# Mutating a nanobody against a bacterial DUF4911 domain

The surface this nanobody covered on its target, a bacterial DUF4911 domain-containing protein, took in a helical face, a neighbouring strand and the loop after it. It mixed hydrophobic patches with charged side chains and exposed backbone.

Target sequence: MIFKLIDDNKKVKMVKKYYKLKRKDISIIQFIIEGYEGMATVTTTDPRAAIIQVSIIPDFLSEIKNVINDLKNKYQMEEINYPEKQQQV

Starting nanobody: QVKLEESGGGLVQAGGSLRLSCAASGSTSSIELMGWFRQAPGKEREFVADIESGDGTTYYADSVKGRFTIYRDNYKNTVYLQMNSLKPEDTAVYYCNAFDRSTNRFYWGQGTQVTVSS

All structures and outcomes here were computed, with predicted complexes judged at the interface, and none was measured. Numbering is sequential along each chain and follows no antibody scheme. Each step was made on the best design so far, called the reference.

## Step 1: Asp50Ser + Asn104His + Phe106Pro

At first pass, this trio seemed to hurt predicted binding badly. No reliable pose emerged. Asp50 in CDR2 had formed a salt bridge with target Arg23, while in CDR3 Asn104 had paired backbones with target Thr44 and Phe106 had rested on target Ile26 and Ser27. Proline lacks both an aromatic ring and a backbone NH, but the blame could not be divided.

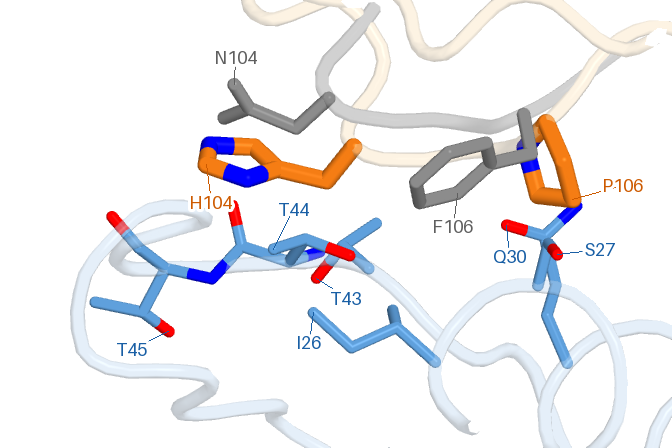
Phe106Pro and Asn104His overlaid on the earlier pose near target Ile26, Ser27 and Thr44, with old side chains gray, new ones orange and target residues blue. The close-ups each come from a single predicted structure, whose polar contacts are dashed; the text goes by what most predictions agree on, which may be fewer bonds.

## Step 2: Asn104Asp

Asn104Asp came out about neutral for predicted affinity, so the reference stayed. Aspartate lost the packing against target Thr43 but kept the main-chain hydrogen bond to Thr44, suggesting that the backbone did most of the work here.

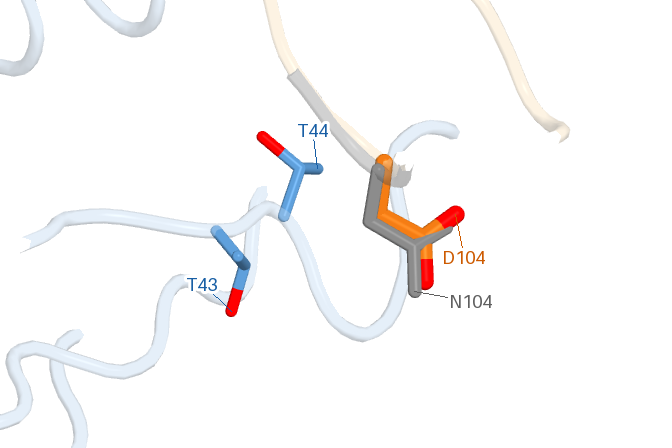
Asn104Asp beside target Thr43 and Thr44.

## Step 3: Tyr59Glu + Phe99Asn

Against the reference, this pair lost on predicted binding. In CDR2, Glu59 traded tyrosine's packing on target Arg23 for a salt bridge and also touched Lys24. In CDR3, Asn99 lost phenylalanine's hold on target Thr44 and Pro47. That lost hydrophobic cover may have outweighed the new charge pair.

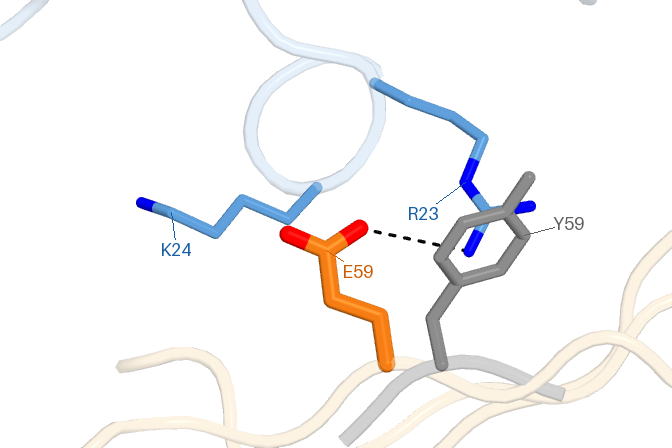
Tyr59Glu beside target Arg23 and Lys24.

## Step 4: Arg105Thr

Binding-wise, the Arg105Thr variant was predicted to be impaired. This CDR3 arginine had made a salt bridge to target Glu34 and a hydrogen bond to the Val42 backbone. Short, neutral threonine made neither and only grazed target Ser27. The pose shifted, and new contacts elsewhere apparently did not compensate.

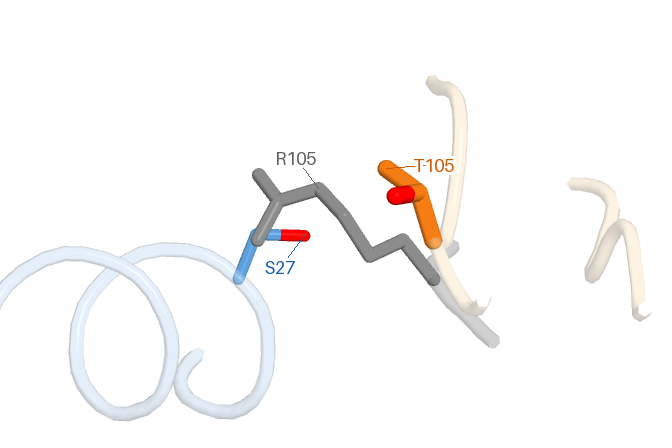
Arg105Thr near target Ser27, with the old binder overlaid on the new pose.

## Step 5: Asn104Leu + Arg105Pro

This variant's predicted affinity fell sharply. The model could not place it with confidence. Proline removed the charge facing target Glu34 and may have distorted the adjacent backbone pairing with Thr44, though leucine could also have contributed.

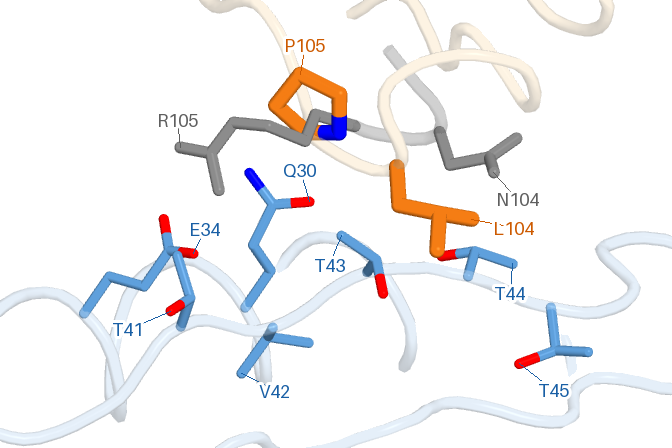
Asn104Leu and Arg105Pro overlaid on the earlier pose near target Glu34, Val42 and Thr44.

## Step 6: Phe106Tyr

Swapping in Phe106Tyr gave a stronger predicted binder, which became the reference. Tyrosine kept the ring against target Ile26 and Ser27, along with the backbone hydrogen bond to Gln30. Its hydroxyl had no evident new partner, so the contacts did not explain the gain.

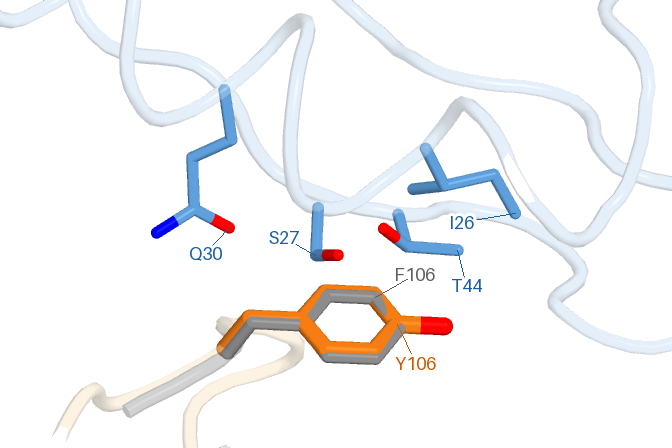
Phe106Tyr among target Ile26, Ser27, Gln30 and Thr44.

## Step 7: Asn97Ala + Arg105Lys

On a quick look, this pair seemed very damaging to predicted binding. It yielded no dependable pose. Alanine could not replace the hydrogen bond from CDR3 Asn97 to target Ser27, whereas lysine at least kept a positive charge for Glu34. That made alanine the likelier culprit, though neither was tested alone.

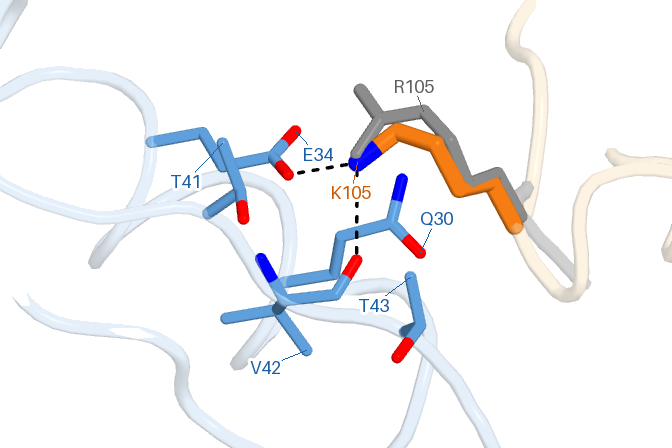
Arg105Lys near target Gln30, Glu34 and Val42.

## Step 8: Tyr106Leu

Tyr106Leu was classed as strongly affinity-reducing in the prediction. No convincing complex formed. Leucine is hydrophobic but branched, so the helical surface at target Ile26 and Ser27 probably needed a broad, flat ring.

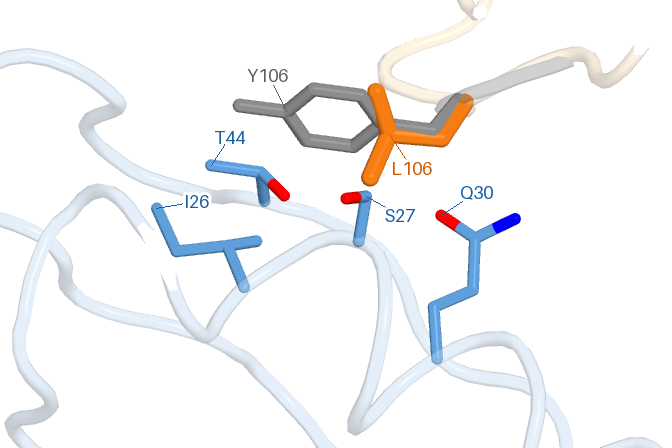
Tyr106Leu overlaid on the earlier pose near target Ile26, Ser27 and Gln30.

## Step 9: Thr103Leu

Between Thr103Leu and the reference, predicted binding favored the reference. Either side chain at this CDR3 position only brushed target Thr43. Farther off, binder Glu44 lost a hydrogen bond to target Tyr75, and binder Glu52 a salt bridge to Arg48, hinting at an indirect effect.

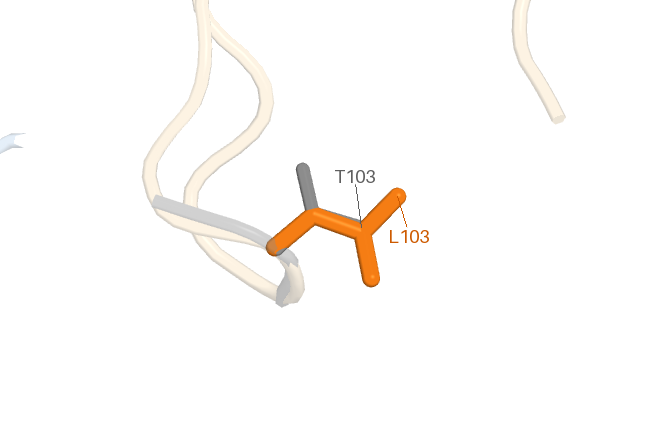
Thr103Leu, with no target residue close enough to draw.

## Step 10: Thr103Val + Asn104Tyr + Tyr106Lys

For binding, this variant was modelled as severely impaired. Its placement was unreliable. Lysine replaced the ring on target Ile26 and Ser27 with a flexible charged chain, a plausible cause, although the bulkier residue facing Thr44 and the valine could have shared responsibility.

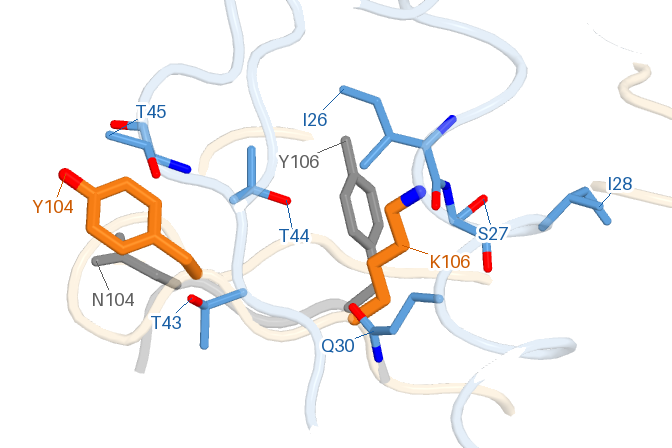
Asn104Tyr and Tyr106Lys overlaid on the earlier pose near target Ile26, Ser27 and Thr44.

## Step 11: Phe99Trp + Tyr106Glu

Computed affinity dropped steeply with this pair. Again there was no trustworthy pose. Tryptophan may have crowded target Thr44 and Pro47, while glutamate put a charge where a ring had covered Ile26. Either could have been enough.

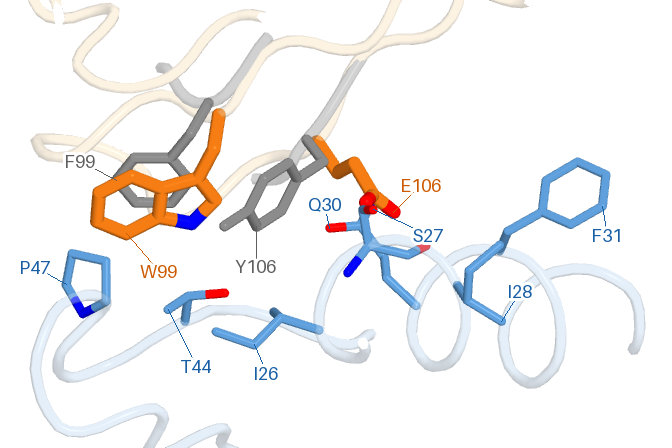
Phe99Trp and Tyr106Glu overlaid on the earlier pose near target Ile26, Ser27, Thr44 and Pro47.

## Step 12: Asn97Gln

Introducing Asn97Gln left a much weaker predicted binder. With one extra methylene, the amide lost its hydrogen bond to target Ser27 and merely skimmed Arg23. The nanobody shifted, pulling framework Phe37 off target Ile28 and framework Glu44 off Lys74. Side-chain length apparently mattered here.

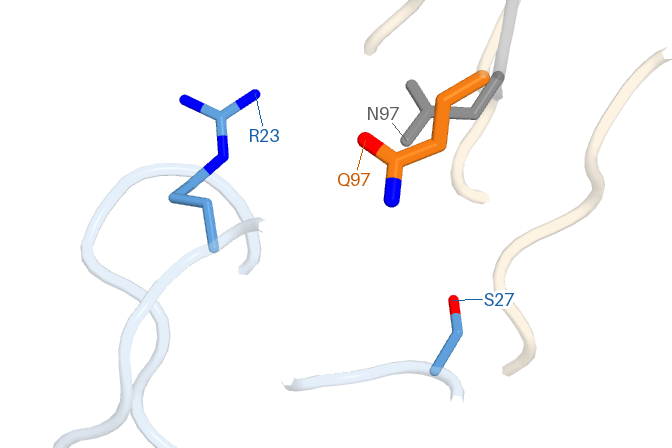
Asn97Gln near target Arg23 and Ser27, with the old binder overlaid on the new pose.

## Step 13: Phe99Pro

A quick read of Phe99Pro suggested a heavy loss of predicted binding. The complex could not be modelled confidently. Proline probably could not reach across target Thr44 and Pro47 as phenylalanine had, and may also have bent CDR3.

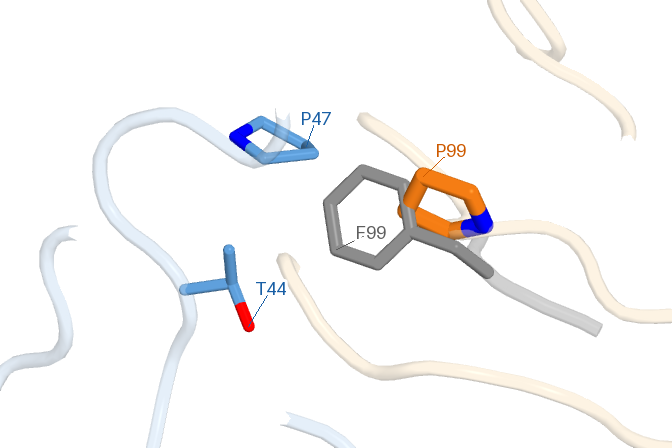
Phe99Pro beside target Thr44 and Pro47.

## Step 14: Asn104Tyr + Tyr106Val

This pair registered as strongly reducing predicted affinity. No credible pose was found. Valine offered little surface to target Ile26 and Ser27, consistent with the leucine result, while the effect of tyrosine opposite Thr44 remained unresolved.

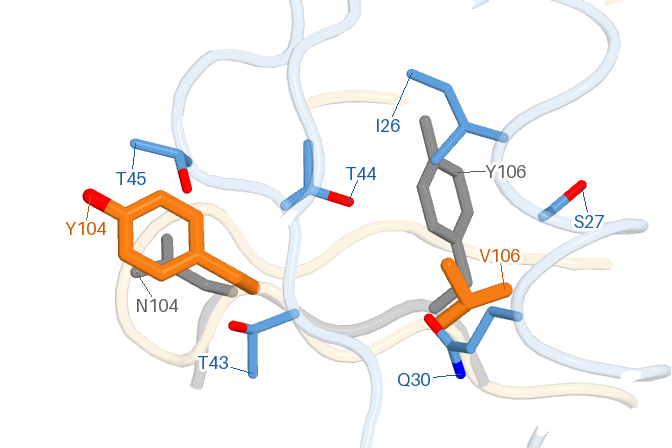
Asn104Tyr and Tyr106Val overlaid on the earlier pose near target Ile26, Ser27 and Thr44.

## Step 15: Glu52Phe + Ser53Leu

Against the reference, this CDR2 pair won on predicted binding and was carried forward. Glu52 had formed salt bridges with target Arg23 and Arg48, and Phe52 packed against both instead. Aromatic rings can stack on arginine, which may explain the gain despite a few contacts lost elsewhere. Neither residue at position 53 touched the target steadily, but an indirect contribution remained possible.

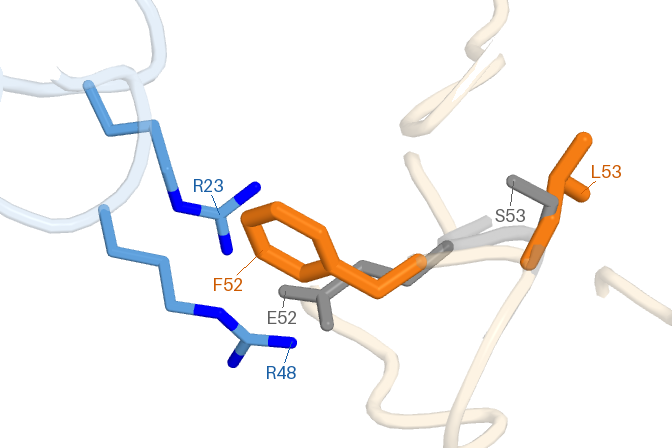
Glu52Phe and Ser53Leu near target Arg23 and Arg48.

## Step 16: Phe52Glu + Asn97Gln

In binding terms, this variant was predicted to be far poorer. Glu52 touched only target Arg48, and Gln97 hydrogen-bonded to Arg23 in place of Ser27. The pose slid much as in step 12, breaking framework contacts with target Lys24, Ile28 and Lys74, so glutamine was probably a major cause.

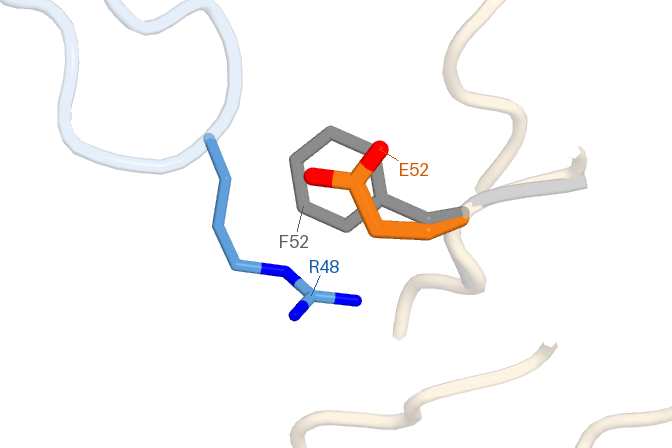
Phe52Glu near target Arg48, with the old binder overlaid on the new pose.

## Step 17: Tyr59Gly + Phe99Leu + Arg105Lys

Predicted affinity rose with this trio, making it the reference. Leu99 still packed on target Thr44 and Pro47, and Lys105 kept both the Glu34 salt bridge and the bond to the Val42 backbone. Position 59 hardly touched target Arg23 before or after. Binder Phe52 newly reached target Pro47, perhaps using room freed by the smaller side chains, but no single mutation could be credited. Lysine's tolerance here strengthened the case against alanine in step 7.

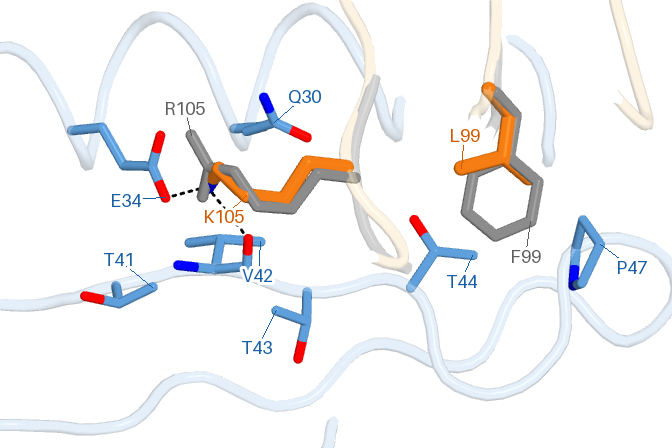
Arg105Lys and Phe99Leu near target Glu34, Val42, Thr44 and Pro47.

## Step 18: Tyr106Thr

Putting in Tyr106Thr was expected to leave a far weaker binder. Threonine kept the contact with target Ser27 and the backbone bond to Gln30, and added another hydrogen bond to Gln30, but it lost Ile26. The extra polar contact apparently could not replace the ring's packing.

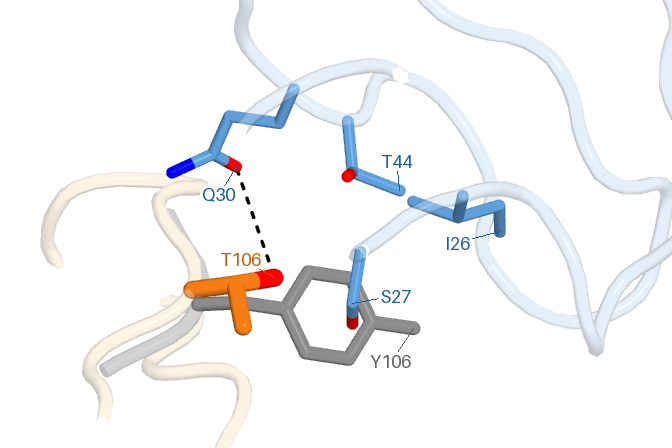
Tyr106Thr among target Ile26, Ser27, Gln30 and Thr44.

## The resulting design

The best design came from step 17 and carried Glu52Phe + Ser53Leu + Tyr59Gly + Phe99Leu + Arg105Lys + Phe106Tyr. Its interface was confidently modelled, and its predicted binding was far better than the starting nanobody's.

Final nanobody: QVKLEESGGGLVQAGGSLRLSCAASGSTSSIELMGWFRQAPGKEREFVADIFLGDGTTGYADSVKGRFTIYRDNYKNTVYLQMNSLKPEDTAVYYCNALDRSTNKYYWGQGTQVTVSS

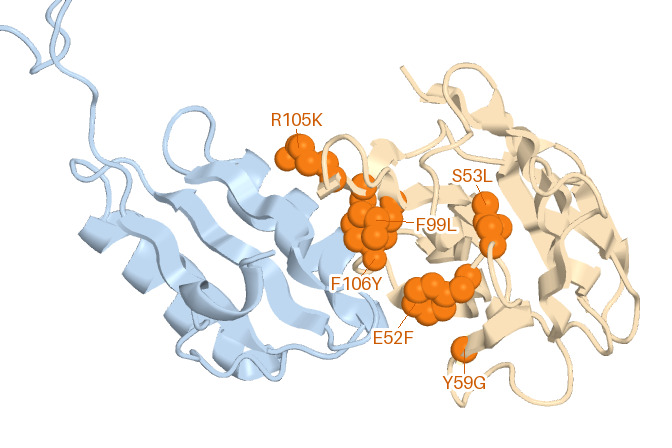
The final complex, with the target pale blue, the binder pale orange and side chains that differ from the start as orange spheres.

## What this target wants from a binder

The predictions favored an interface built around CDR3. Binder position 106 needed an aromatic ring over target Ile26 and Ser27, with tyrosine ahead of phenylalanine. Position 97 did best with asparagine bonded to target Ser27. Position 105 suited a long positive side chain, arginine or lysine, reaching target Glu34 and the Val42 backbone. Position 99 suited leucine or phenylalanine against target Thr44 and Pro47, and position 104 kept its backbone pairing with Thr44 as either asparagine or aspartate.

In CDR2, the best design combined an Asp50 salt bridge to target Arg23 with Phe52 packed against Arg23, Pro47 and Arg48. Framework Phe37, Glu44, Phe47 and Trp108 met target Ile28, Lys74, Lys24 and Ser27 respectively, though none was mutated to test its importance.

The predictions argued against non-aromatic residues at 106, glutamine at 97, threonine at 105, leucine at 103 and proline at these CDR3 contacts. Variants that gained a salt bridge or hydrogen bond while giving up hydrophobic packing also fared worse in the models.